Changes to a minibinder against YodB

The target is YodB from Actinomycetes, with the sequence: MTIQRPRPGAADGADDRGRPSTTLVSTTQKASDGHPIEACPSFVAAMSIIGQRWSGLIIQALAKGCASFTDISHFAENLSDASLSRRLKQLESEGLIIRTVSQERPVKVRYDLTDAGRALAPVLNDITDWGERFVRHGDVTPPTRRSHRS

The starting minibinder has the sequence: GEEELRELREELIDAFYEALASVYSDDPGYYADKFLDLLEEAAKKMPEKEEMKEELKERLDKFAEDYAKEAGDYEDDEEAKEFFERIRERLDKL

Structure prediction before any mutation:
Amino acid sequence: MTIQRPRPGAADGADDRGRPSTTLVSTTQKASDGHPIEACPSFVAAMSIIGQRWSGLIIQALAKGCASFTDISHFAENLSDASLSRRLKQLESEGLIIRTVSQERPVKVRYDLTDAGRALAPVLNDITDWGERFVRHGDVTPPTRRSHRS
Amino acid sequence: GEEELRELREELIDAFYEALASVYSDDPGYYADKFLDLLEEAAKKMPEKEEMKEELKERLDKFAEDYAKEAGDYEDDEEAKEFFERIRERLDKL
């Protein structure tokens, strides 16, 4: 019983005189077993976070300098205080914001973005730009406000 | 001065919303009591305490109403109703 271990040759002698050609590799592939191309799990997870109704607006408020509950409430005038409270707790549990309670009197509570939350700001800016280009100008019609079932 | 009173009022309102938000926590009574105790200490410094109490009750009623609409099954949440009523009773005693 002989185990052979092919050694990859040294890349010595490869003629690399120019920069490599950088091609956007969109590998639209069928897997060898016939499976279709599947959704990216990271994208699905990200959309479950930023696709929640108020999460993006709250992150934008914090990125623009809001820090207290009332700051955020005024920034997001159509968001009820109960919904704001619930969403802040959720964003904290997801690791996107940090809630700080001062030990000084009177007590102060402030909210700050984590590194992960701050990284969403440019993504949300691109969403805003898309909305200005296509929704505000009428190319895309946003959905009407859904009512809860009574 | 006047800036200090404005800041104190804002801090009271923020602390009050933290007490209300405790309804979403794993121990609502514990966290609400913690923030309401701090609110009581700060409220002693407010010159118009009765107006503050009425404003907080209005904010409580609005919050509870919005909480109920959000829950979808709001008529069956007796723990939340008791939670908000307990906070109202503490406001009455400020």

All structures and binding outcomes here are predictions from modeled complexes, not measurements.

1. With Glu11→Thr and Glu18→Asp, the binder is predicted to bind far less tightly. In the starting design, both glutamates sit on binder helix 1. Glu11 packs against target Pro106 and Lys108 and pairs with the lysine's charge. Glu18 forms a salt bridge with target Arg99, hydrogen-bonds to Tyr111 and rests on Val109. The variant cannot be placed reliably on the target. Aspartate may be too short to reach those partners, though either change could be responsible.

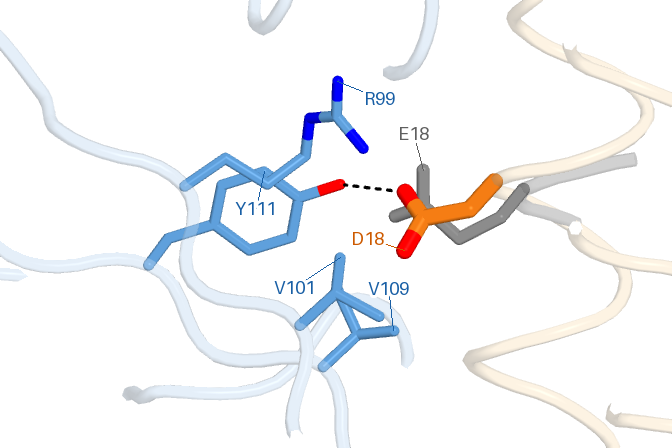
Glu18→Asp near target Arg99, Val109 and Tyr111, with the old side chain gray, the new one orange and target residues blue. Only one of the repeated predictions is pictured each time, with dashes for its possible hydrogen bonds; a bond that most other predictions lack is treated as absent in the text.

2. If Glu11→Ile and Tyr74→Glu are tested together, they should come out ahead of the baseline. Ile11 gives up the salt bridge but still packs on target Pro106 and Lys108, where a hydrophobic side chain plausibly suits the proline ring and the lysine's aliphatic stem. Binder position 74, in a loop, makes no lasting target contact with either residue, although an indirect contribution remains possible. Both changes enter the baseline.

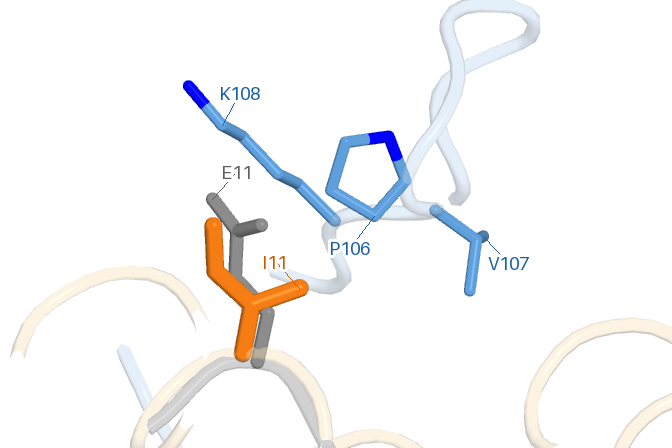
Glu11→Ile beside target Pro106, Val107 and Lys108.

3. Within the binder, the Leu38→Tyr change increases the predicted affinity. Leu38, on helix 2, lies against Arg105 and Val107 in a target loop, whereas the tyrosine packs only on Val107 in this model. A broad ring may cover the valine better, but the contacts alone do not explain the gain. Tyr38 is carried forward.

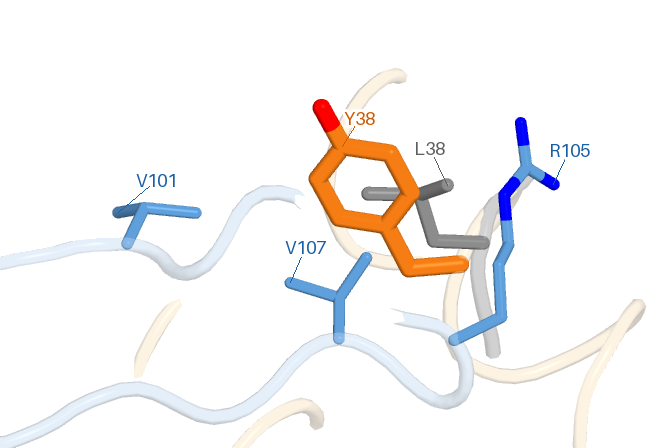
Leu38→Tyr with target Val101, Arg105 and Val107.

4. With Glu41→Trp and Phe63→Arg, the modeled binder holds the target far more weakly. Glu41 on helix 2 had formed a salt bridge with target Arg105, and Phe63 on helix 3 had packed against the target helix at Asp81, Ala82 and Ser85. No convincing bound arrangement emerges. Removing a charge pair and putting a charge into a packing site could both be costly, so the baseline stands.

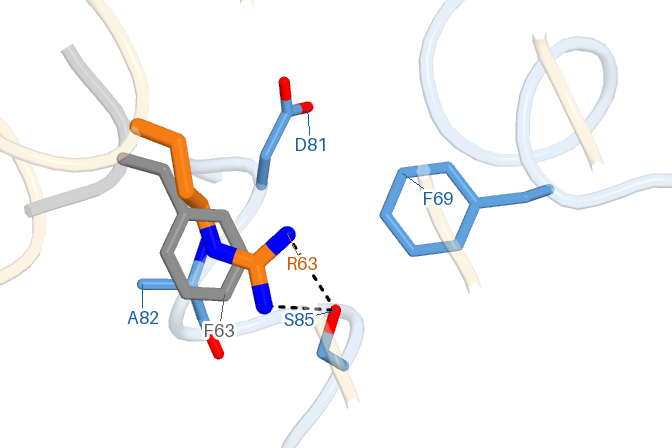
Phe63→Arg near target Phe69, Asp81, Ala82 and Ser85.

5. If Asp14→Leu, Lys62→Ser and Glu70→Trp are tested, the variant should fall far behind the baseline. Binder Asp14 hydrogen-bonds to target Thr70, including its backbone, and binder Glu70 to target Ser80 and Ser83. Lys62 has no persistent contact. The variant's position on the target is uncertain, probably because neither leucine nor tryptophan can accept hydrogen bonds as those carboxylates do.

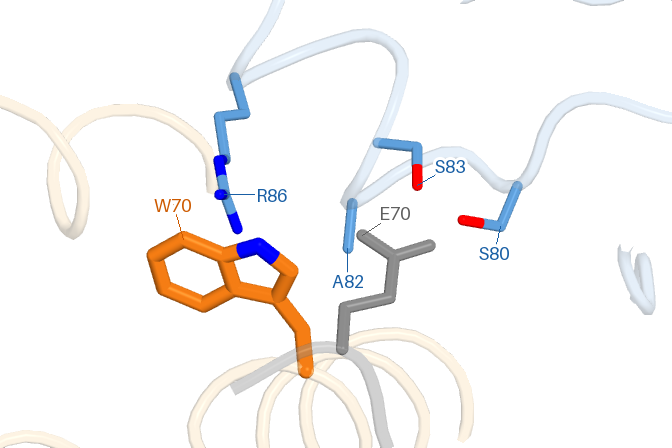
Glu70→Trp near target Ser80, Ser83 and Arg86, with the variant overlaid on the earlier design's pose.

6. The Asp14→Ser and Glu18→Ser changes sharply decrease the binder's computed affinity. The acids had tied helix 1 to target Thr70 and to Arg99 and Tyr111, respectively, and the variant has no dependable docking position. Serine is polar but short and uncharged, which suggests that polarity alone is insufficient at one or both sites. Neither change is kept.

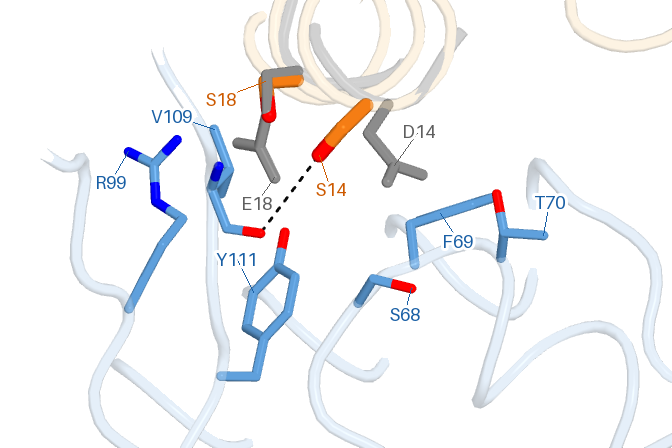
Asp14→Ser and Glu18→Ser with target Thr70, Arg99, Val109 and Tyr111.

7. With Leu8→Val, the binder is predicted to bind about as tightly as before. Leu8 on helix 1 touches target Pro106, and the shorter valine loses that contact, while neighboring binder Glu7 gains a salt bridge with target Lys108. Either the leucine contact matters little or the new pairing offsets its loss. The baseline keeps Leu8.

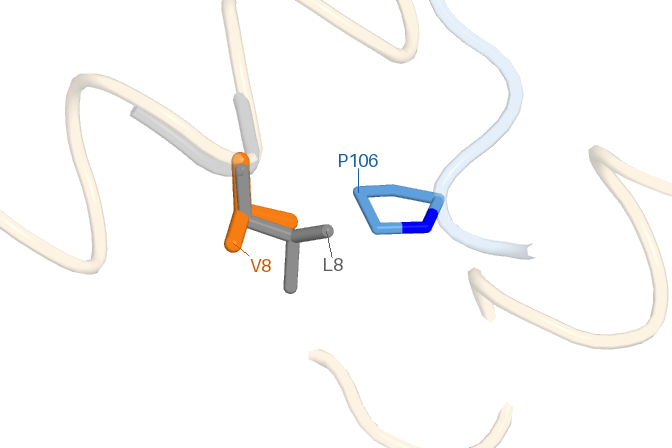
Leu8→Val beside target Pro106.

8. If Phe63→His and Glu70→Tyr are tested, they should finish well behind the baseline. His63 still packs on target Asp81 and Ala82 but loses Ser85. Tyr70 leans on target Arg86 in place of the glutamate's hydrogen bonds to Ser80 and Ser83. Binder Tyr24 also loses its hydrogen bond to the Ala82 backbone, and binder Asp66 leaves Ser80. The grip on this target helix seems to loosen as a whole, which a new contact between binder Phe35 and target Arg99 does not make up for.

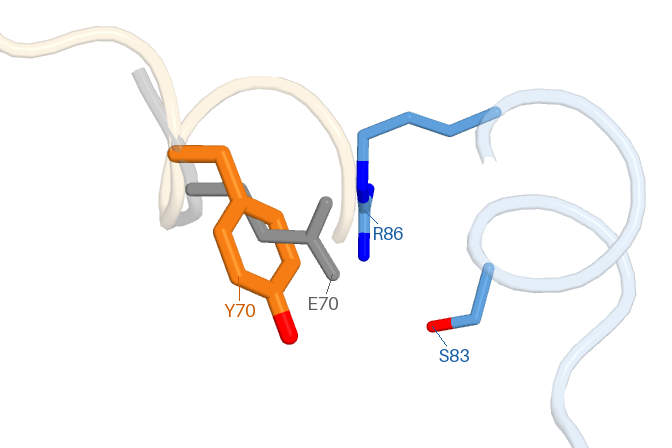
Glu70→Tyr near target Ser83 and Arg86, with the old binder overlaid on the new pose.

9. Together, Tyr17→Trp, Tyr38→Leu and Glu41→Ile greatly reduce the predicted affinity. Tyr17 on helix 1 packs on target Phe69 and Asp81 and hydrogen-bonds to the aspartate, an arrangement that a bulkier indole may not reproduce. Leu38 reverses an earlier gain, and Ile41 cannot pair with target Arg105. The model settles on no clear complex, and the loss cannot be divided among the changes.

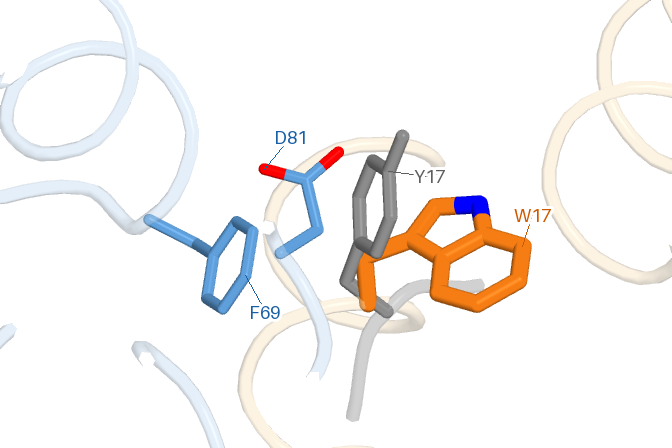
Tyr17→Trp near target Phe69 and Asp81, with the variant overlaid on the earlier design's pose.

10. With Asp14→Lys alone, the binder is expected to bind far less tightly. No trustworthy placement is found, and here a single position is responsible. Aspartate is well suited to accepting hydrogen bonds from target Thr70 and its backbone, whereas lysine is a long, positively charged donor. A need for a compact acid would also fit the leucine and serine variants.

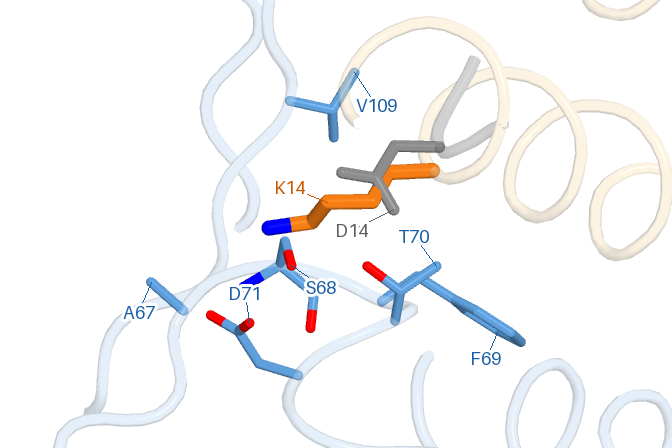
Asp14→Lys near target Ser68, Phe69, Thr70 and Asp71, with the variant overlaid on the earlier design's pose.

11. If Phe35→Glu is tested, it should land far behind the baseline. Phe35 on helix 2 packs against Val101 on a target strand, and with glutamate the binding mode becomes uncertain. Although target Arg99 is nearby, a carboxylate is probably a poor substitute for a ring over this hydrophobic surface. Phe35 stays.

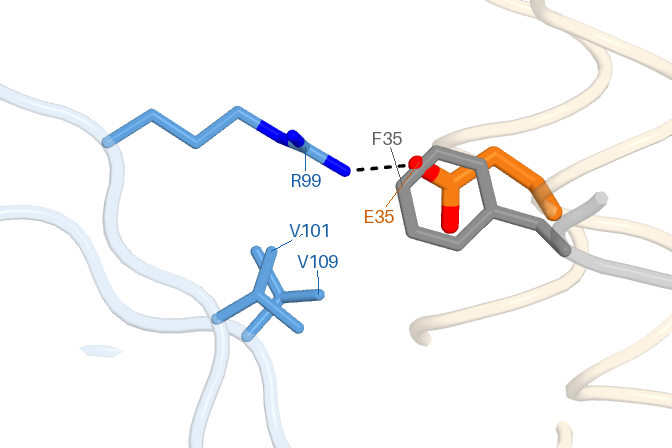
Phe35→Glu with target Arg99, Val101 and Val109.

12. The Ile11→Asp and Glu18→Trp changes lower the modeled affinity greatly. Asp11 keeps target Lys108 and forms a salt bridge with Arg110, but loses Pro106. Trp18 spreads over target Arg99, Val101 and Val109, without the glutamate's salt bridge or its hydrogen bond to Tyr111. Binder Ile13 picks up target Thr70, while Phe35 loses Val101, perhaps crowded out by the indole. The added packing seems a poor trade for the polar contacts, though Asp11 may share the blame.

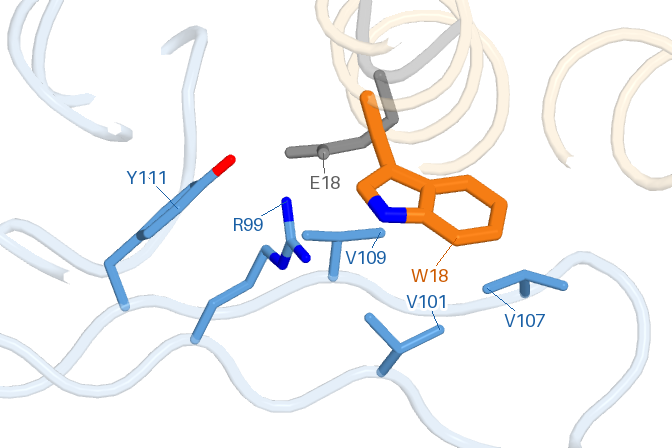
Glu18→Trp among target Arg99, Val101, Val107, Val109 and Tyr111.

13. With Ala21→Gly, Ser25→Asp and Phe35→Tyr, the binder is predicted to bind more tightly. Gly21, like the alanine, only grazes target Ser85 and Lys89. In the loop after helix 1, Asp25 forms a salt bridge with Lys89, where serine had no regular partner. Tyr35 keeps an aromatic ring and trades the Val101 packing for a hydrogen bond to target Arg99. Binder Tyr17 also gains contact with target Thr70. The new polar interactions are plausible contributors, but none is isolated. All three changes join the baseline.

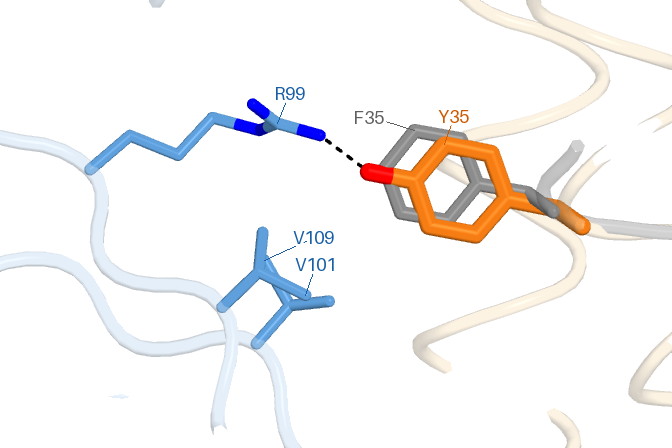
Phe35→Tyr beside target Arg99, Val101 and Val109.

14. If Glu10→Asn, Lys69→Arg and Asp76→Pro are tested, they should come out roughly level with the baseline. Binder positions 10 and 76 stay clear of the target, and Arg69 merely brushes target His148. Binder Ile13 and Asp25 gain packing on target Thr70 and Lys89, respectively. Tyr38, which in the current baseline also packs on target Arg105 and Pro106 and hydrogen-bonds to the Val107 backbone, loses those interactions. These shifts may cancel or simply matter little, and the changes are not adopted.

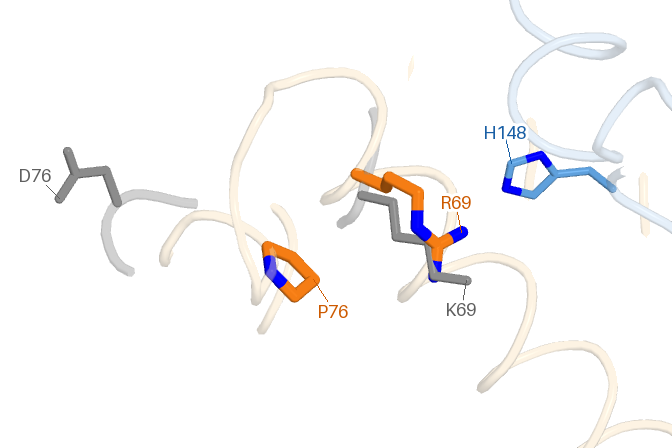
Lys69→Arg and Asp76→Pro, shown with target His148.

15. Within the binder, Tyr35→Trp, Tyr38→Thr and Glu70→Arg decrease the predicted affinity. Trp35 packs on target Val101, Val107 and Val109 but loses the hydrogen bond to Arg99. Thr38 retains only the packing on Val107. Glu70 had bonded to target Ser80 and Ser83 and, in this baseline, paired with Arg86; Arg70 instead packs against Arg86, bringing like charges together. Any of these could outweigh the new contacts of binder Leu8 with target Pro106 and binder Ile13 with target Thr70. The baseline is unchanged.

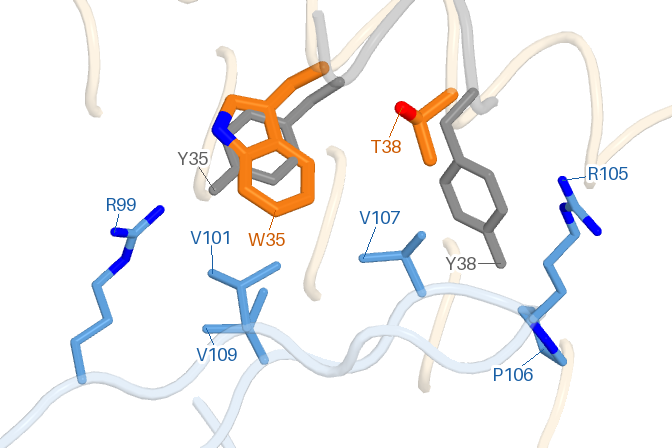
Tyr35→Trp and Tyr38→Thr with target Arg99, Val101, Arg105, Pro106, Val107 and Val109.

16. With Tyr24→Gln, Lys69→Arg and Glu70→Arg, the binder is expected to bind less tightly. Tyr24 on helix 1 hydrogen-bonds to the backbone of target Ala82 and lies across Ser85, Arg86 and Lys89. Gln24 bonds to Ser85 instead, keeping the packing on Arg86 and Lys89. Arg69 has no stable contact, and Arg70 again sits beside target Arg86. The Leu8 and Ile13 contacts reappear, while binder Tyr17 loses target Thr70 and Tyr38 loses Arg105 and Pro106. Repulsion at position 70 would fit both this variant and the previous one, but it is never tested alone. These changes are dropped.

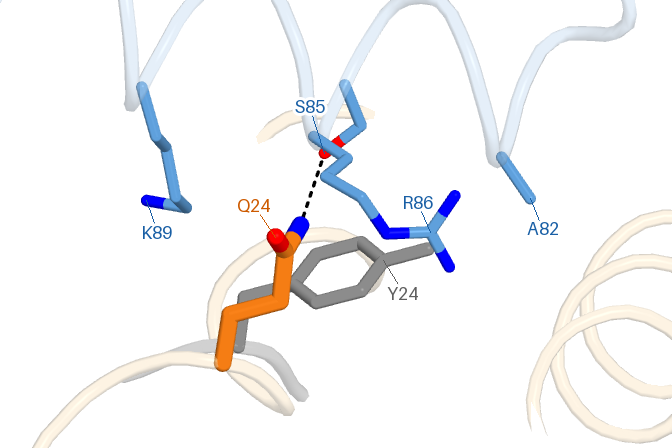
Tyr24→Gln near target Ala82, Ser85, Arg86 and Lys89.

The best design overall is variant 13, which carries Glu11→Ile, Ala21→Gly, Ser25→Asp, Phe35→Tyr, Leu38→Tyr and Tyr74→Glu. It is predicted to bind far better than the start, with a confidently modeled interface.

Its sequence is: GEEELRELREILIDAFYEALGSVYDDDPGYYADKYLDYLEEAAKKMPEKEEMKEELKERLDKFAEDYAKEAGDEEDDEEAKEFFERIRERLDKL

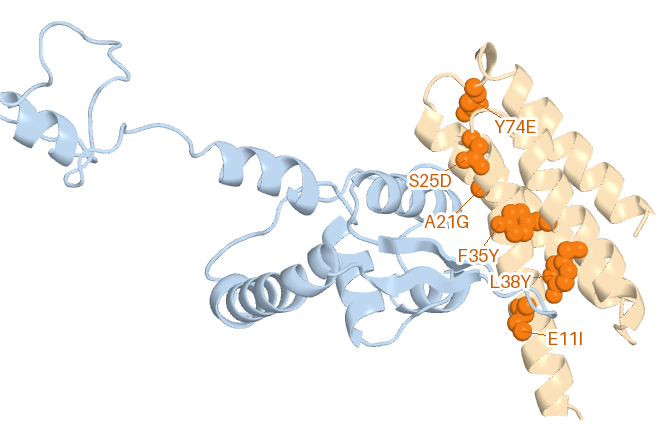
The whole final complex, with the target pale blue, the binder pale orange and side chains that differ from the start as orange spheres.

Against YodB, the predictions favor a binder with precisely placed acids supported by aromatic packing. The acids are Asp14 at target Thr70, Glu18 at Arg99 and Tyr111, Asp25 at Lys89, and Glu70 at Ser80, Ser83 and Arg86. Among the binder's rings, Tyr17, Tyr24 and Phe63 cover the target helix around Asp81 to Ser85, Tyr35 bonds to Arg99, and Tyr38 lies on the Arg105 to Val107 loop. Hydrophobic Ile11 appears to suit target Pro106 and Lys108.

Single changes give the clearest guidance: the predictions favor tyrosine over leucine at binder position 38, and strongly disfavor lysine at 14 and glutamate at 35. Combined changes further argue against shortening or enlarging Glu18, replacing Phe63 with a polar residue, removing Glu41, or putting an aromatic or positive side chain at 70. Peripheral positions such as 8, 10, 69 and 76 appear more tolerant.